Target, an arthropod alpha-actinin-like protein: MGELRGLKALEAWSRKATDGYKGVKVCNLTTSWRDGLAFCALIHHFRPDLIEFDSLTKENALFNNQLAFSVAAKHLGVTALLDAEDMVTCAEPDLWSVATYLSQFYEVFEGSKHRTTTTDKPSTQPSNH

Starting nanobody, numbered sequentially along the chain: QVQLQESGGGLVQAGGSLRLSCAASGSISRVYGMGWYRQAPGKQRELVAHSDSDGSTKYADSVKGRFTISRDNAKNTVYLQMNSLKPEDTAVYYCNALIELESGKVAQYWGQGTQVTVSS

Co-folded model of the target and the binder:
Amino acid sequence: MGELRGLKALEAWSRKATDGYKGVKVCNLTTSWRDGLAFCALIHHFRPDLIEFDSLTKENALFNNQLAFSVAAKHLGVTALLDAEDMVTCAEPDLWSVATYLSQFYEVFEGSKHRTTTTDKPSTQPSNH
Amino acid sequence: QVQLQESGGGLVQAGGSLRLSCAASGSISRVYGMGWYRQAPGKQRELVAHSDSDGSTKYADSVKGRFTISRDNAKNTVYLQMNSLKPEDTAVYYCNALIELESGKVAQYWGQGTQVTVSS
């Protein structure tokens, strides 16, 4: 990617992380996220132990979003700031809500690289899956 | 560093009004959006209202018609006018902002929370 800033950099990051996932093509921070597959792919890319991606279908959009938000909250400390029903019923999800939610994933997966090792948490801390 | 400073919470009788404010300060290049979430005891934090830099707004269904979000972009400040308050609106209200730092990094920030208590 070229030199990107702000939300375009967040979008590019999420697109790169989800590249190669069947049924997932991140083109924006709104409609590309409606069916929940991109959220599940993002989680799977960094934590493949948490999601069985190959079992998911685009048609189960409500379930996909519920799964992603639940897994992220329980295992990654990502606060569930989006509503799964809202994602599937709104033709265009709110940009700022999606970007705010995604910025949590960026902090969890990339932000710890700049923190001291004494603040790192074990990857198996949420071991009840 | 960015800080969010909230004000305006308190105790009010049902049917009353409160106005919350939240100002963002620090090394800010751009504010993409600001909004309010709330959390009642034993419940998940939920969106109340959000306003983006283009003036687009979003409200939770439970507050539509009663709450109004507004922003002063020159001051990086968001307001929540809460009218016709109900006991169900009792919660800690958190300011949230999605901010581009001068480095180009996008990060979210939270205020400390302000208690709103609506008595019947």
């Amino acid at each position: 990617m070229g030199e990107l800033r702000g939300l375009k950099a967040l979008e590019a990051w999420s697109r790169k992380a989800t590249d190669g996932y069947k049924g997932v093509k991140v083109c924006n921070l709104t409609t590309s996220w409606r069916d929940g597959l991109a959220f599940c792919a993002l989680i799977h890319h960094f934590r493949p132990d948490l999601i069985e991606f190959d079992s998911l279908t685009k048609e189960n959009a409500l379930f996909n979003n519920q799964l992603a938000f639940s897994v992220a909250a329980k295992h990654l400390g990502v606060t569930a700031l989006l509503d799964a029903e809202d994602m599937v019923t709104c033709a265009e999800p709110d940009l700022w809500s999606v970007a705010t939610y995604l910025s949590q994933f960026y902090e969890v997966f990339e932000g710890s690289k700049h923190r001291t090792t004494t603040t790192d948490k074990p990857s198996t801390q949420p071991s009840n899956h | 560093q960015v800080q969010l400073q909230e004000s305006g919470g308190g105790l009010v009788q049902a049917g009353g009004s409160l106005r919350l404010s939240c100002a963002a300060s620090g090394s800010i290049s751009r504010v993409y959006g600001m909004g309010w979430y709330r959390q009642a005891p034993g419940k998940q934090r939920e969106l109340v209202a959000h306003s983006d830099s283009d003036g687009s707004t979003k409200y939770a269904d439970s507050v539509k018609g009663r709450f109004t979000i507004s922003r002063d972009n020159a001051k990086n400040t968001v307001y929540l006018q809460m009218n016709s308050l109900k006991p169900e609106d009792t919660a800690v209200y958190y300011c949230n902002a999605l901010i581009e730092l001068e480095s180009g990094k996008v990060a979210q920030y939270w205020g400390q929370g302000t208690q709103v208590t609506v008595s019947s």

Every structure and outcome here reflects how a prediction model sees the interface, and none comes from an experiment.

## Step 1

The binder takes aspartate in place of Ser29 (CDR1), tyrosine in place of His50 (CDR2), and valine and glutamine in place of Leu98 and Ser103 (CDR3). It scores below the starting design, which remains the incumbent. Neither docks convincingly, so contacts cannot explain the difference.

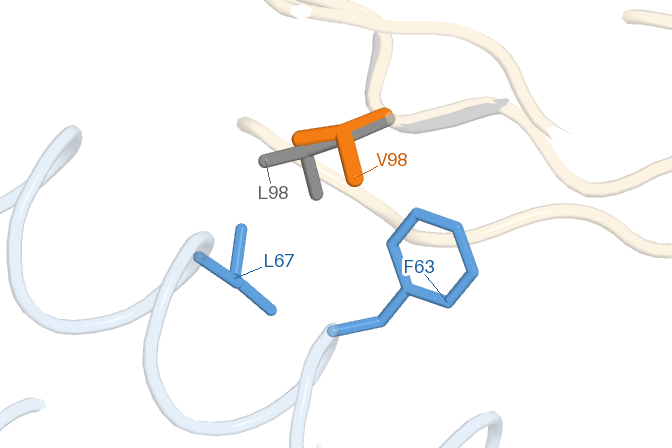
Valine in place of Leu98 near target Phe63 and Leu67, with the old binder laid onto the new pose; old side chains are gray, new ones orange and target residues blue. The close-ups each come from a single predicted structure, whose polar contacts are dashed; some don't hold up in repeat predictions, and the text doesn't count them.

## Step 2

Serine goes in place of Gly33, glutamate in place of Asp52, aspartate in place of Asn96 and leucine in place of Gly104. The result scores below the incumbent. These mutations add negative charge and remove two flexible glycines, but without a reliable pose their effects cannot be traced.

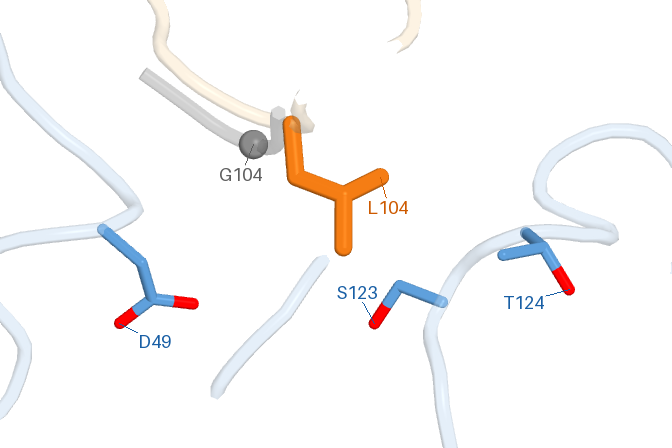
Leucine in place of Gly104 near target Asp49, Ser123 and Thr124, with the old binder laid onto the new pose.

## Step 3

CDR1 receives isoleucine in place of Tyr32 and serine in place of Gly33, while CDR3 receives leucine in place of Glu100 and arginine in place of Lys105. This variant also scores below the incumbent, and its position on the target remains uncertain.

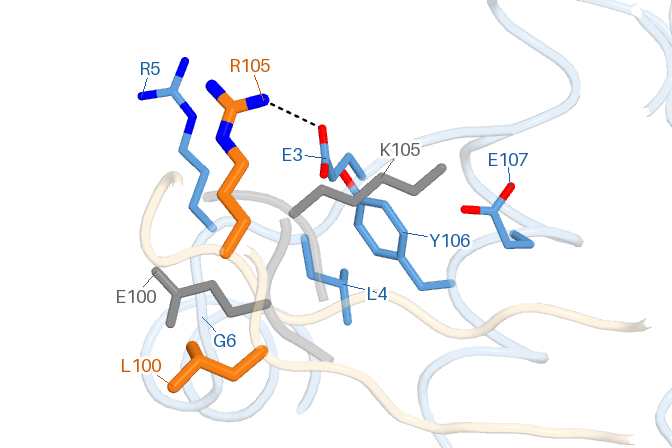
Arginine in place of Lys105 and leucine in place of Glu100, with target Glu3 to Gly6, Tyr106 and Glu107.

## Step 4

With arginine in place of Tyr32 and isoleucine in place of Leu98, the binder scores below the incumbent. Trading a ring for a positive charge and reshaping a hydrophobic side chain yields no dependable interface to interpret.

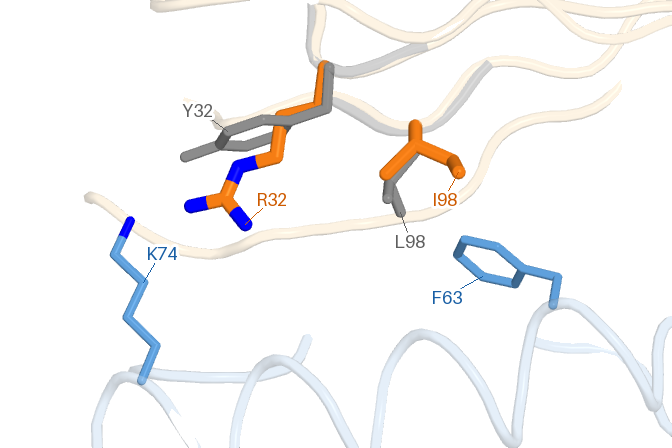
Isoleucine in place of Leu98 and arginine in place of Tyr32 near target Phe63 and Lys74, with the old binder laid onto the new pose.

## Step 5

Isoleucine in place of Tyr32 is paired with threonine in place of Gln108, in CDR3. The pair scores far above the incumbent and is carried forward.

A well-defined pose now appears. Binder Ile32 rests against target Leu7, a natural hydrophobic match. Binder Thr108 lies against target Thr100 and hydrogen-bonds to target Ser103, both helical residues. The smaller side chains may let the loops settle closer to the target. Ile32 was also present in step 3 without such a pose, so its value seems to depend on the surrounding sequence.

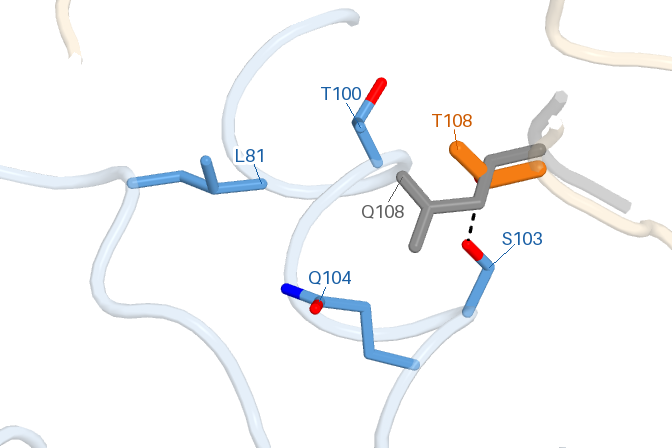
Threonine in place of Gln108, with target Leu81, Thr100, Ser103 and Gln104.

## Step 6

CDR3 takes arginine in place of Val106 and asparagine in place of Thr108, and scores far below the incumbent.

The pose becomes unreliable. In the incumbent, binder Val106 nestles against target Gly6 and Leu7, a spot that probably suits a compact nonpolar group better than a long charged one. The contacts of binder Thr108 are disturbed at the same time, so either mutation could be responsible.

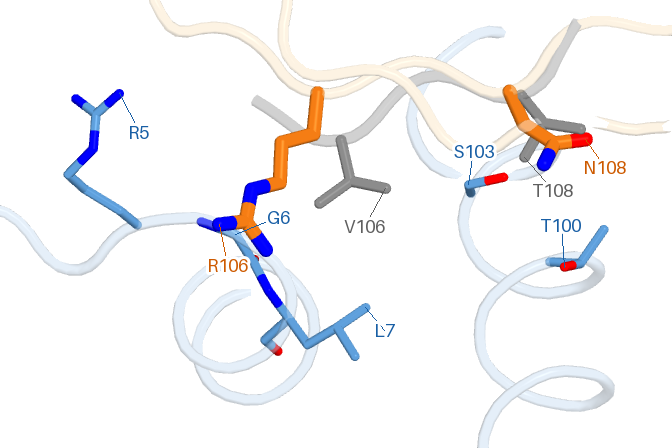
Arginine in place of Val106 and asparagine in place of Thr108, laid onto the earlier pose, with target Arg5 to Leu7, Thr100 and Ser103.

## Step 7

The mutations are leucine in place of Ile32, valine in place of Leu98, aspartate in place of Glu100 and alanine in place of Gly104. Together they score far below the incumbent.

Binder Val98 still meets target Trp96, and binder Asp100 keeps the salt bridge to target Arg5. However, binder Leu32 moves from target Leu7 to Gly6, and position 104 loses its backbone hydrogen bond with that glycine. Binder Glu102, Val106 and Thr108 also give up contacts with target Arg5, Leu7 and Thr100, respectively. Even conservative changes appear able to upset this close fit.

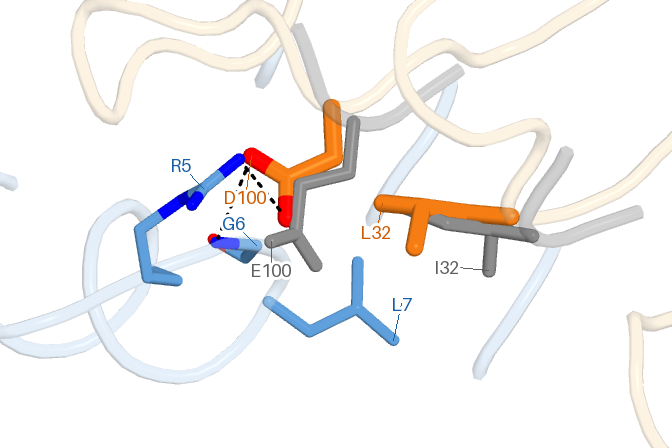
Aspartate in place of Glu100 and leucine in place of Ile32, with target Arg5, Gly6 and Leu7.

## Step 8

Lysine stands in place of Gly35, aspartate in place of His50, glutamine in place of Glu100 and leucine in place of Gly104. The variant scores far below the incumbent.

The binder shifts. Its Lys35 reaches target Trp96, but position 50 loses both its packing and its hydrogen bond there. Neutral Gln100 cannot form the salt bridge to target Arg5. Binder Leu104 finds target Ala9, Leu10 and Tyr106, at the expense of the backbone bond to Gly6. Framework Tyr37 and Gln44 let go of the target loop from Ala80 to Leu82. The new contacts apparently do not make up for those lost.

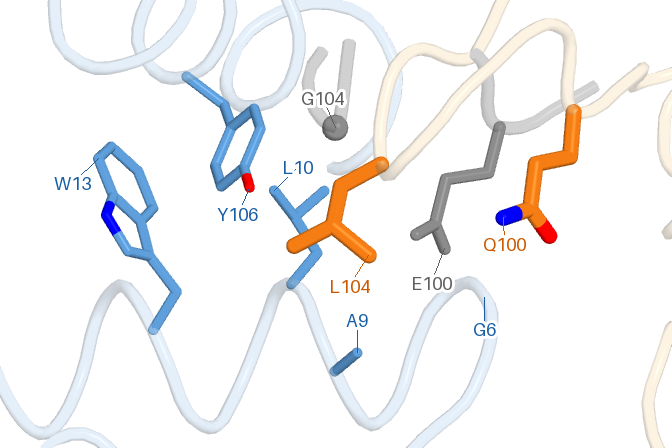
Leucine in place of Gly104 and glutamine in place of Glu100, with target Gly6, Ala9, Leu10, Trp13 and Tyr106 and the old binder laid onto the new pose.

## Step 9

This step puts glutamine in place of Ile32, tyrosine in place of Lys58, arginine in place of Glu102 and alanine in place of Val106. It scores far below the incumbent.

No trustworthy pose remains. Both binder residues that cover target Leu7 have changed, one becoming polar and the other smaller. Removing binder Lys58 also removes a salt bridge to target Asp94, and binder Arg102 may bring a like charge near target Arg5. Any of these could contribute.

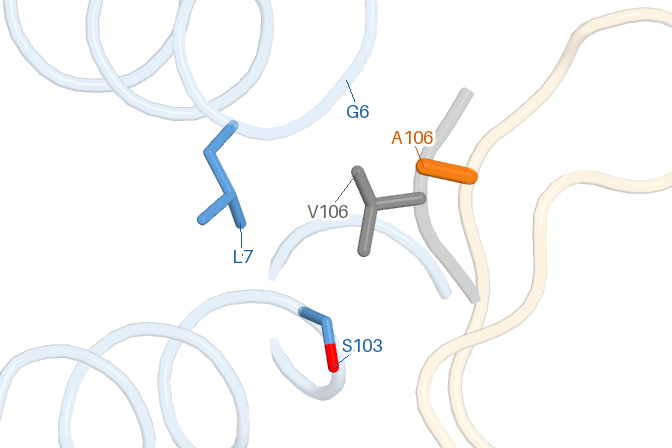
Alanine in place of Val106, laid onto the earlier pose, with target Gly6, Leu7 and Ser103.

## Step 10

CDR3 gains arginine in place of Lys105 and arginine in place of Ala107. The design scores above the incumbent and replaces it.

Binder Lys105 had lain against target Tyr106 and paired with target Glu107. Arg105 keeps the tyrosine contact and extends to target His114. Binder Arg107, where alanine had no lasting contact, now packs against target Glu107 and takes over the salt bridge. Sharing these roles between two long side chains plausibly covers more of the helix.

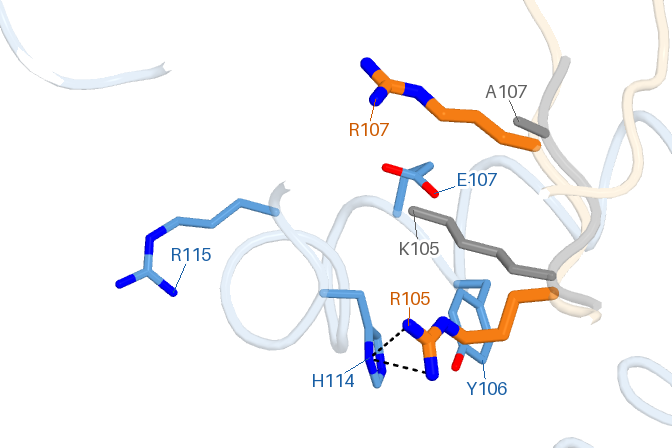
Arginines in place of Lys105 and Ala107, with target Tyr106, Glu107, His114 and Arg115.

## Step 11

Alanine in place of Lys58, aspartate in place of Glu102, and leucines in place of Ser103 and Val106 leave the binder scoring below the incumbent.

Binder Ala58 only grazes target Asp94, which the lysine had packed against, and binder Asp102 loses the backbone hydrogen bond to target Arg5. Leu103 makes only glancing contact. Binder Leu106 keeps target Gly6 and Leu7 and adds Leu10, but that extra packing does not appear to offset the losses.

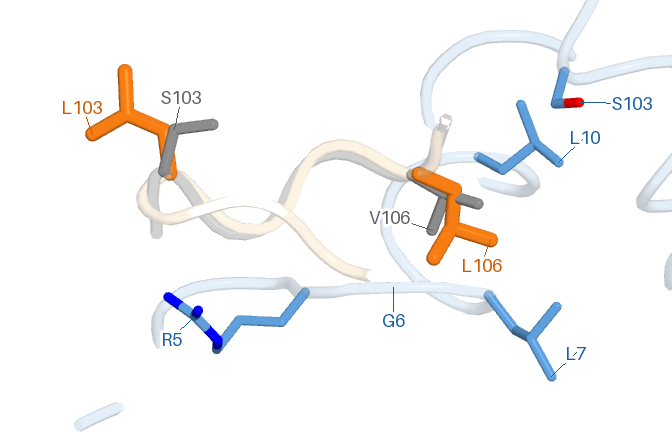
Leucines in place of Val106 and Ser103, with target Arg5 to Leu7, Leu10 and Ser103.

## Step 12

The binder carries aspartate in place of His50, leucine in place of Asp52, serine in place of Glu100 and leucine in place of Arg105. It scores far below the incumbent.

The pose moves, and binder Asp50 sits near target Asp94, where like charges should repel. Binder Ser100 loses the salt bridge to target Arg5, and the backbone bonds from binder Glu102 and Gly104 go too. Binder Leu52 gains target Trp96, while Leu105 keeps target Tyr106 but not His114. Poorer charge matching is a likely part of the decline.

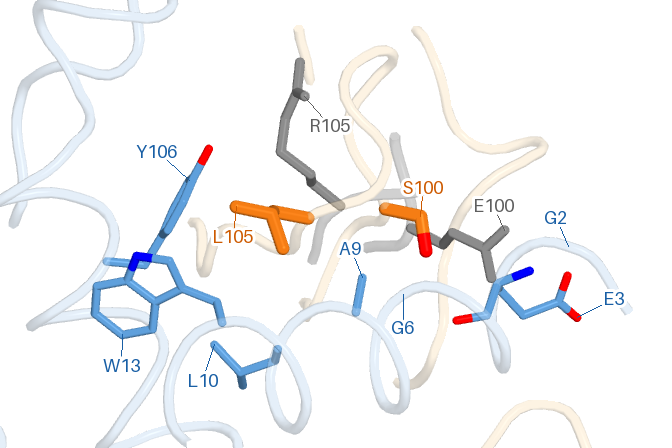
Leucine in place of Arg105 and serine in place of Glu100, with target residues including Gly6, Leu10, Trp13 and Tyr106.

## Step 13

CDR1 takes phenylalanine in place of Ser29 and isoleucine in place of Val31, and CDR3 takes valine in place of Arg105 and alanine in place of Thr108. Scoring above the incumbent, this combination is kept.

The contacts do not explain the gain. Binder Phe29 just brushes target Arg5, and Ile31 has no steady partner. Binder Val105 retains target Tyr106 but loses His114, Ala108 gives up the hydrogen bond to target Ser103, and Arg107 packs less against target Glu107. The hydrogen bond and the His114 contact therefore seem dispensable.

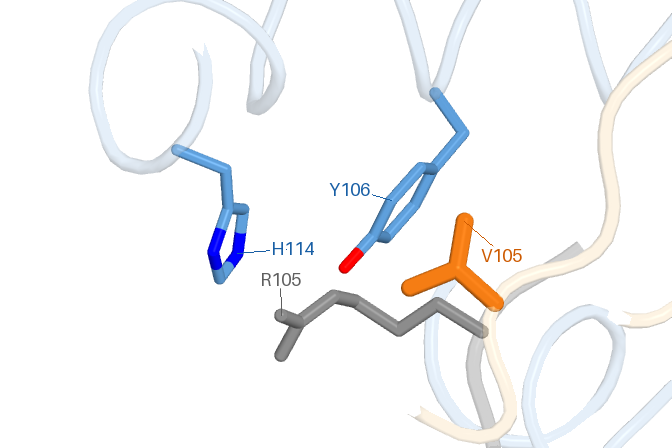
Valine in place of Arg105, with target Tyr106 and His114.

## Step 14

Alanine in place of Gly33 and phenylalanine in place of Leu98 score far below the incumbent.

Binder Ala33 presses on target Trp96, which the glycine only skimmed. Binder Phe98 keeps target Trp96 and Ala99 and spreads to Leu7 and Ser103. Meanwhile, binder Ile32 and Val106 both lose target Leu7, with Ile32 turning to Trp96. The added bulk may displace better-fitting neighbors.

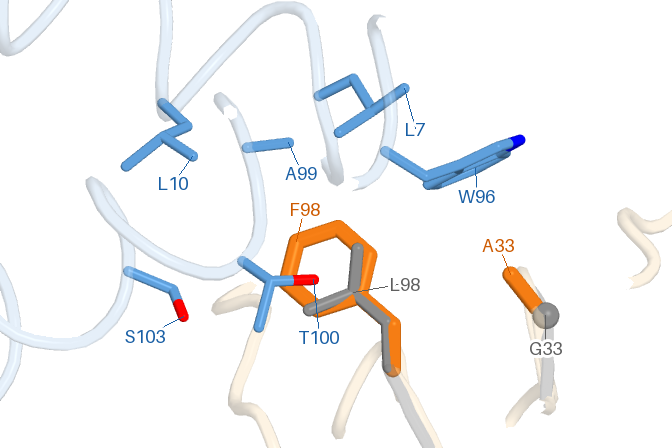
Phenylalanine in place of Leu98 and alanine in place of Gly33, with target Leu7, Leu10, Trp96, Ala99, Thr100 and Ser103.

## Step 15

Here leucine goes in place of Phe29, tyrosine in place of Asn96, isoleucine in place of Leu98 and leucine in place of Val106. The design scores far below the incumbent.

It no longer docks with any certainty. Binder Asn96 and Leu98 had both lain against target Trp96, so a large ring and altered branching could crowd that site. Leu106 was compatible with docking in step 11, which casts more suspicion on the other mutations.

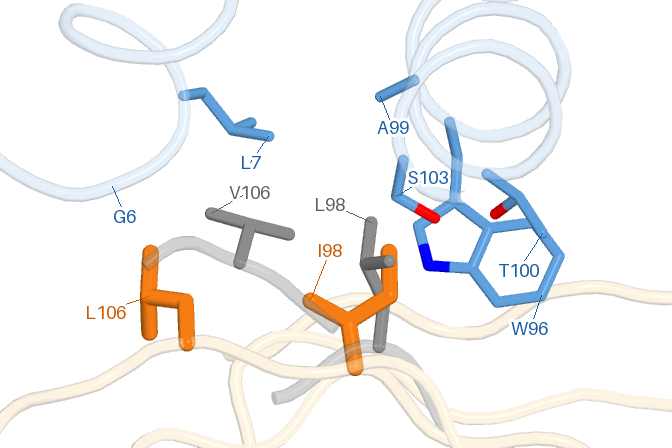
Leucine in place of Val106 and isoleucine in place of Leu98, laid onto the earlier pose, with target Gly6, Leu7, Trp96, Ala99, Thr100 and Ser103.

## Step 16

With isoleucine in place of His50 and glutamine in place of Glu100, the variant scores far below the incumbent.

Binder Ile50 still touches target Trp96 but cannot reproduce the histidine's hydrogen bond to target Asp94. Binder Gln100 keeps target Gly6 while losing the salt bridge to Arg5, and the backbone bond from binder Leu101 to that arginine disappears. Two polar anchors go at once, and their shares in the loss cannot be separated.

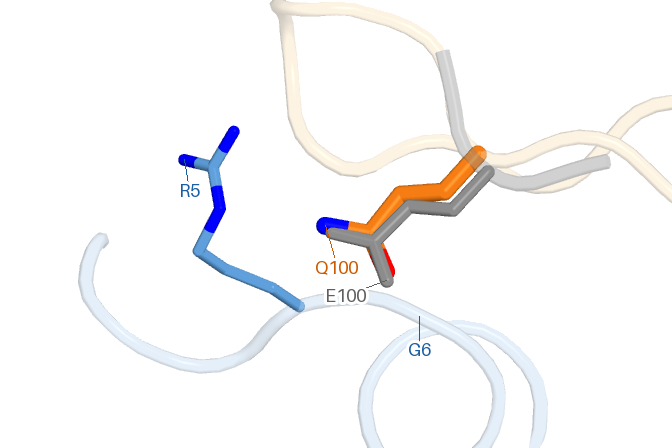
Glutamine in place of Glu100, with target Arg5 and Gly6.

## What the predictions favor

The best design comes from step 13 and scores far above the start: QVQLQESGGGLVQAGGSLRLSCAASGSIFRIIGMGWYRQAPGKQRELVAHSDSDGSTKYADSVKGRFTISRDNAKNTVYLQMNSLKPEDTAVYYCNALIELESGVVRAYWGQGTQVTVSS

It differs from the start by Phe29, Ile31, Ile32, Val105, Arg107 and Ala108.

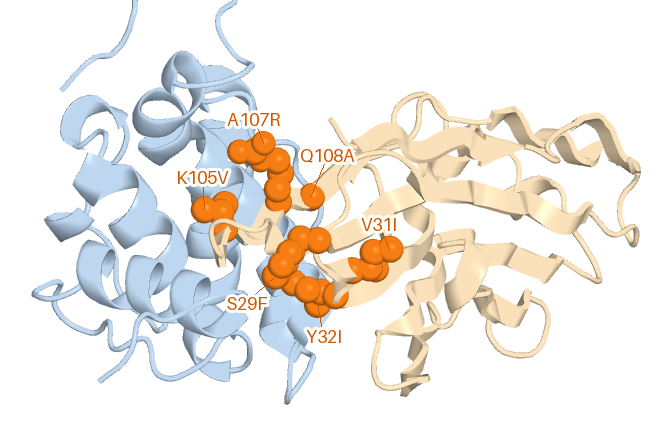
The final complex, with the target pale blue, the binder pale orange and side chains that differ from the start as orange spheres.

Since mutations always came in groups, individual preferences are inferred. The predictions favor medium-sized hydrophobic side chains at the center: binder Ile32 and Val106 on target Leu7, and binder Leu98 on target Trp96 and Ala99. Binder Asn96, His50 and framework Tyr37 and Leu47 also surround that tryptophan. Framework Tyr37, Gln44, Arg45 and Trp110 hold the target loop from Ala80 to Leu82.

At the edges, the predictions favor complementary polar groups: binder Glu100 for target Arg5, binder Arg107 for target Glu107, and binder His50 and Lys58 beside target Asp94. The backbones of binder Leu101, Glu102 and Gly104 hydrogen-bond to target Arg5 and Gly6. Position 105 can meet target Tyr106 with either a charged or a nonpolar side chain, and position 108 accepts a small one.

The predictions disfavor polar or charged residues against target Leu7, an acid near target Asp94 and extra bulk around target Trp96. They also disfavor replacing binder Glu100 or Gly104, or adding hydrophobic contacts that displace the existing ones.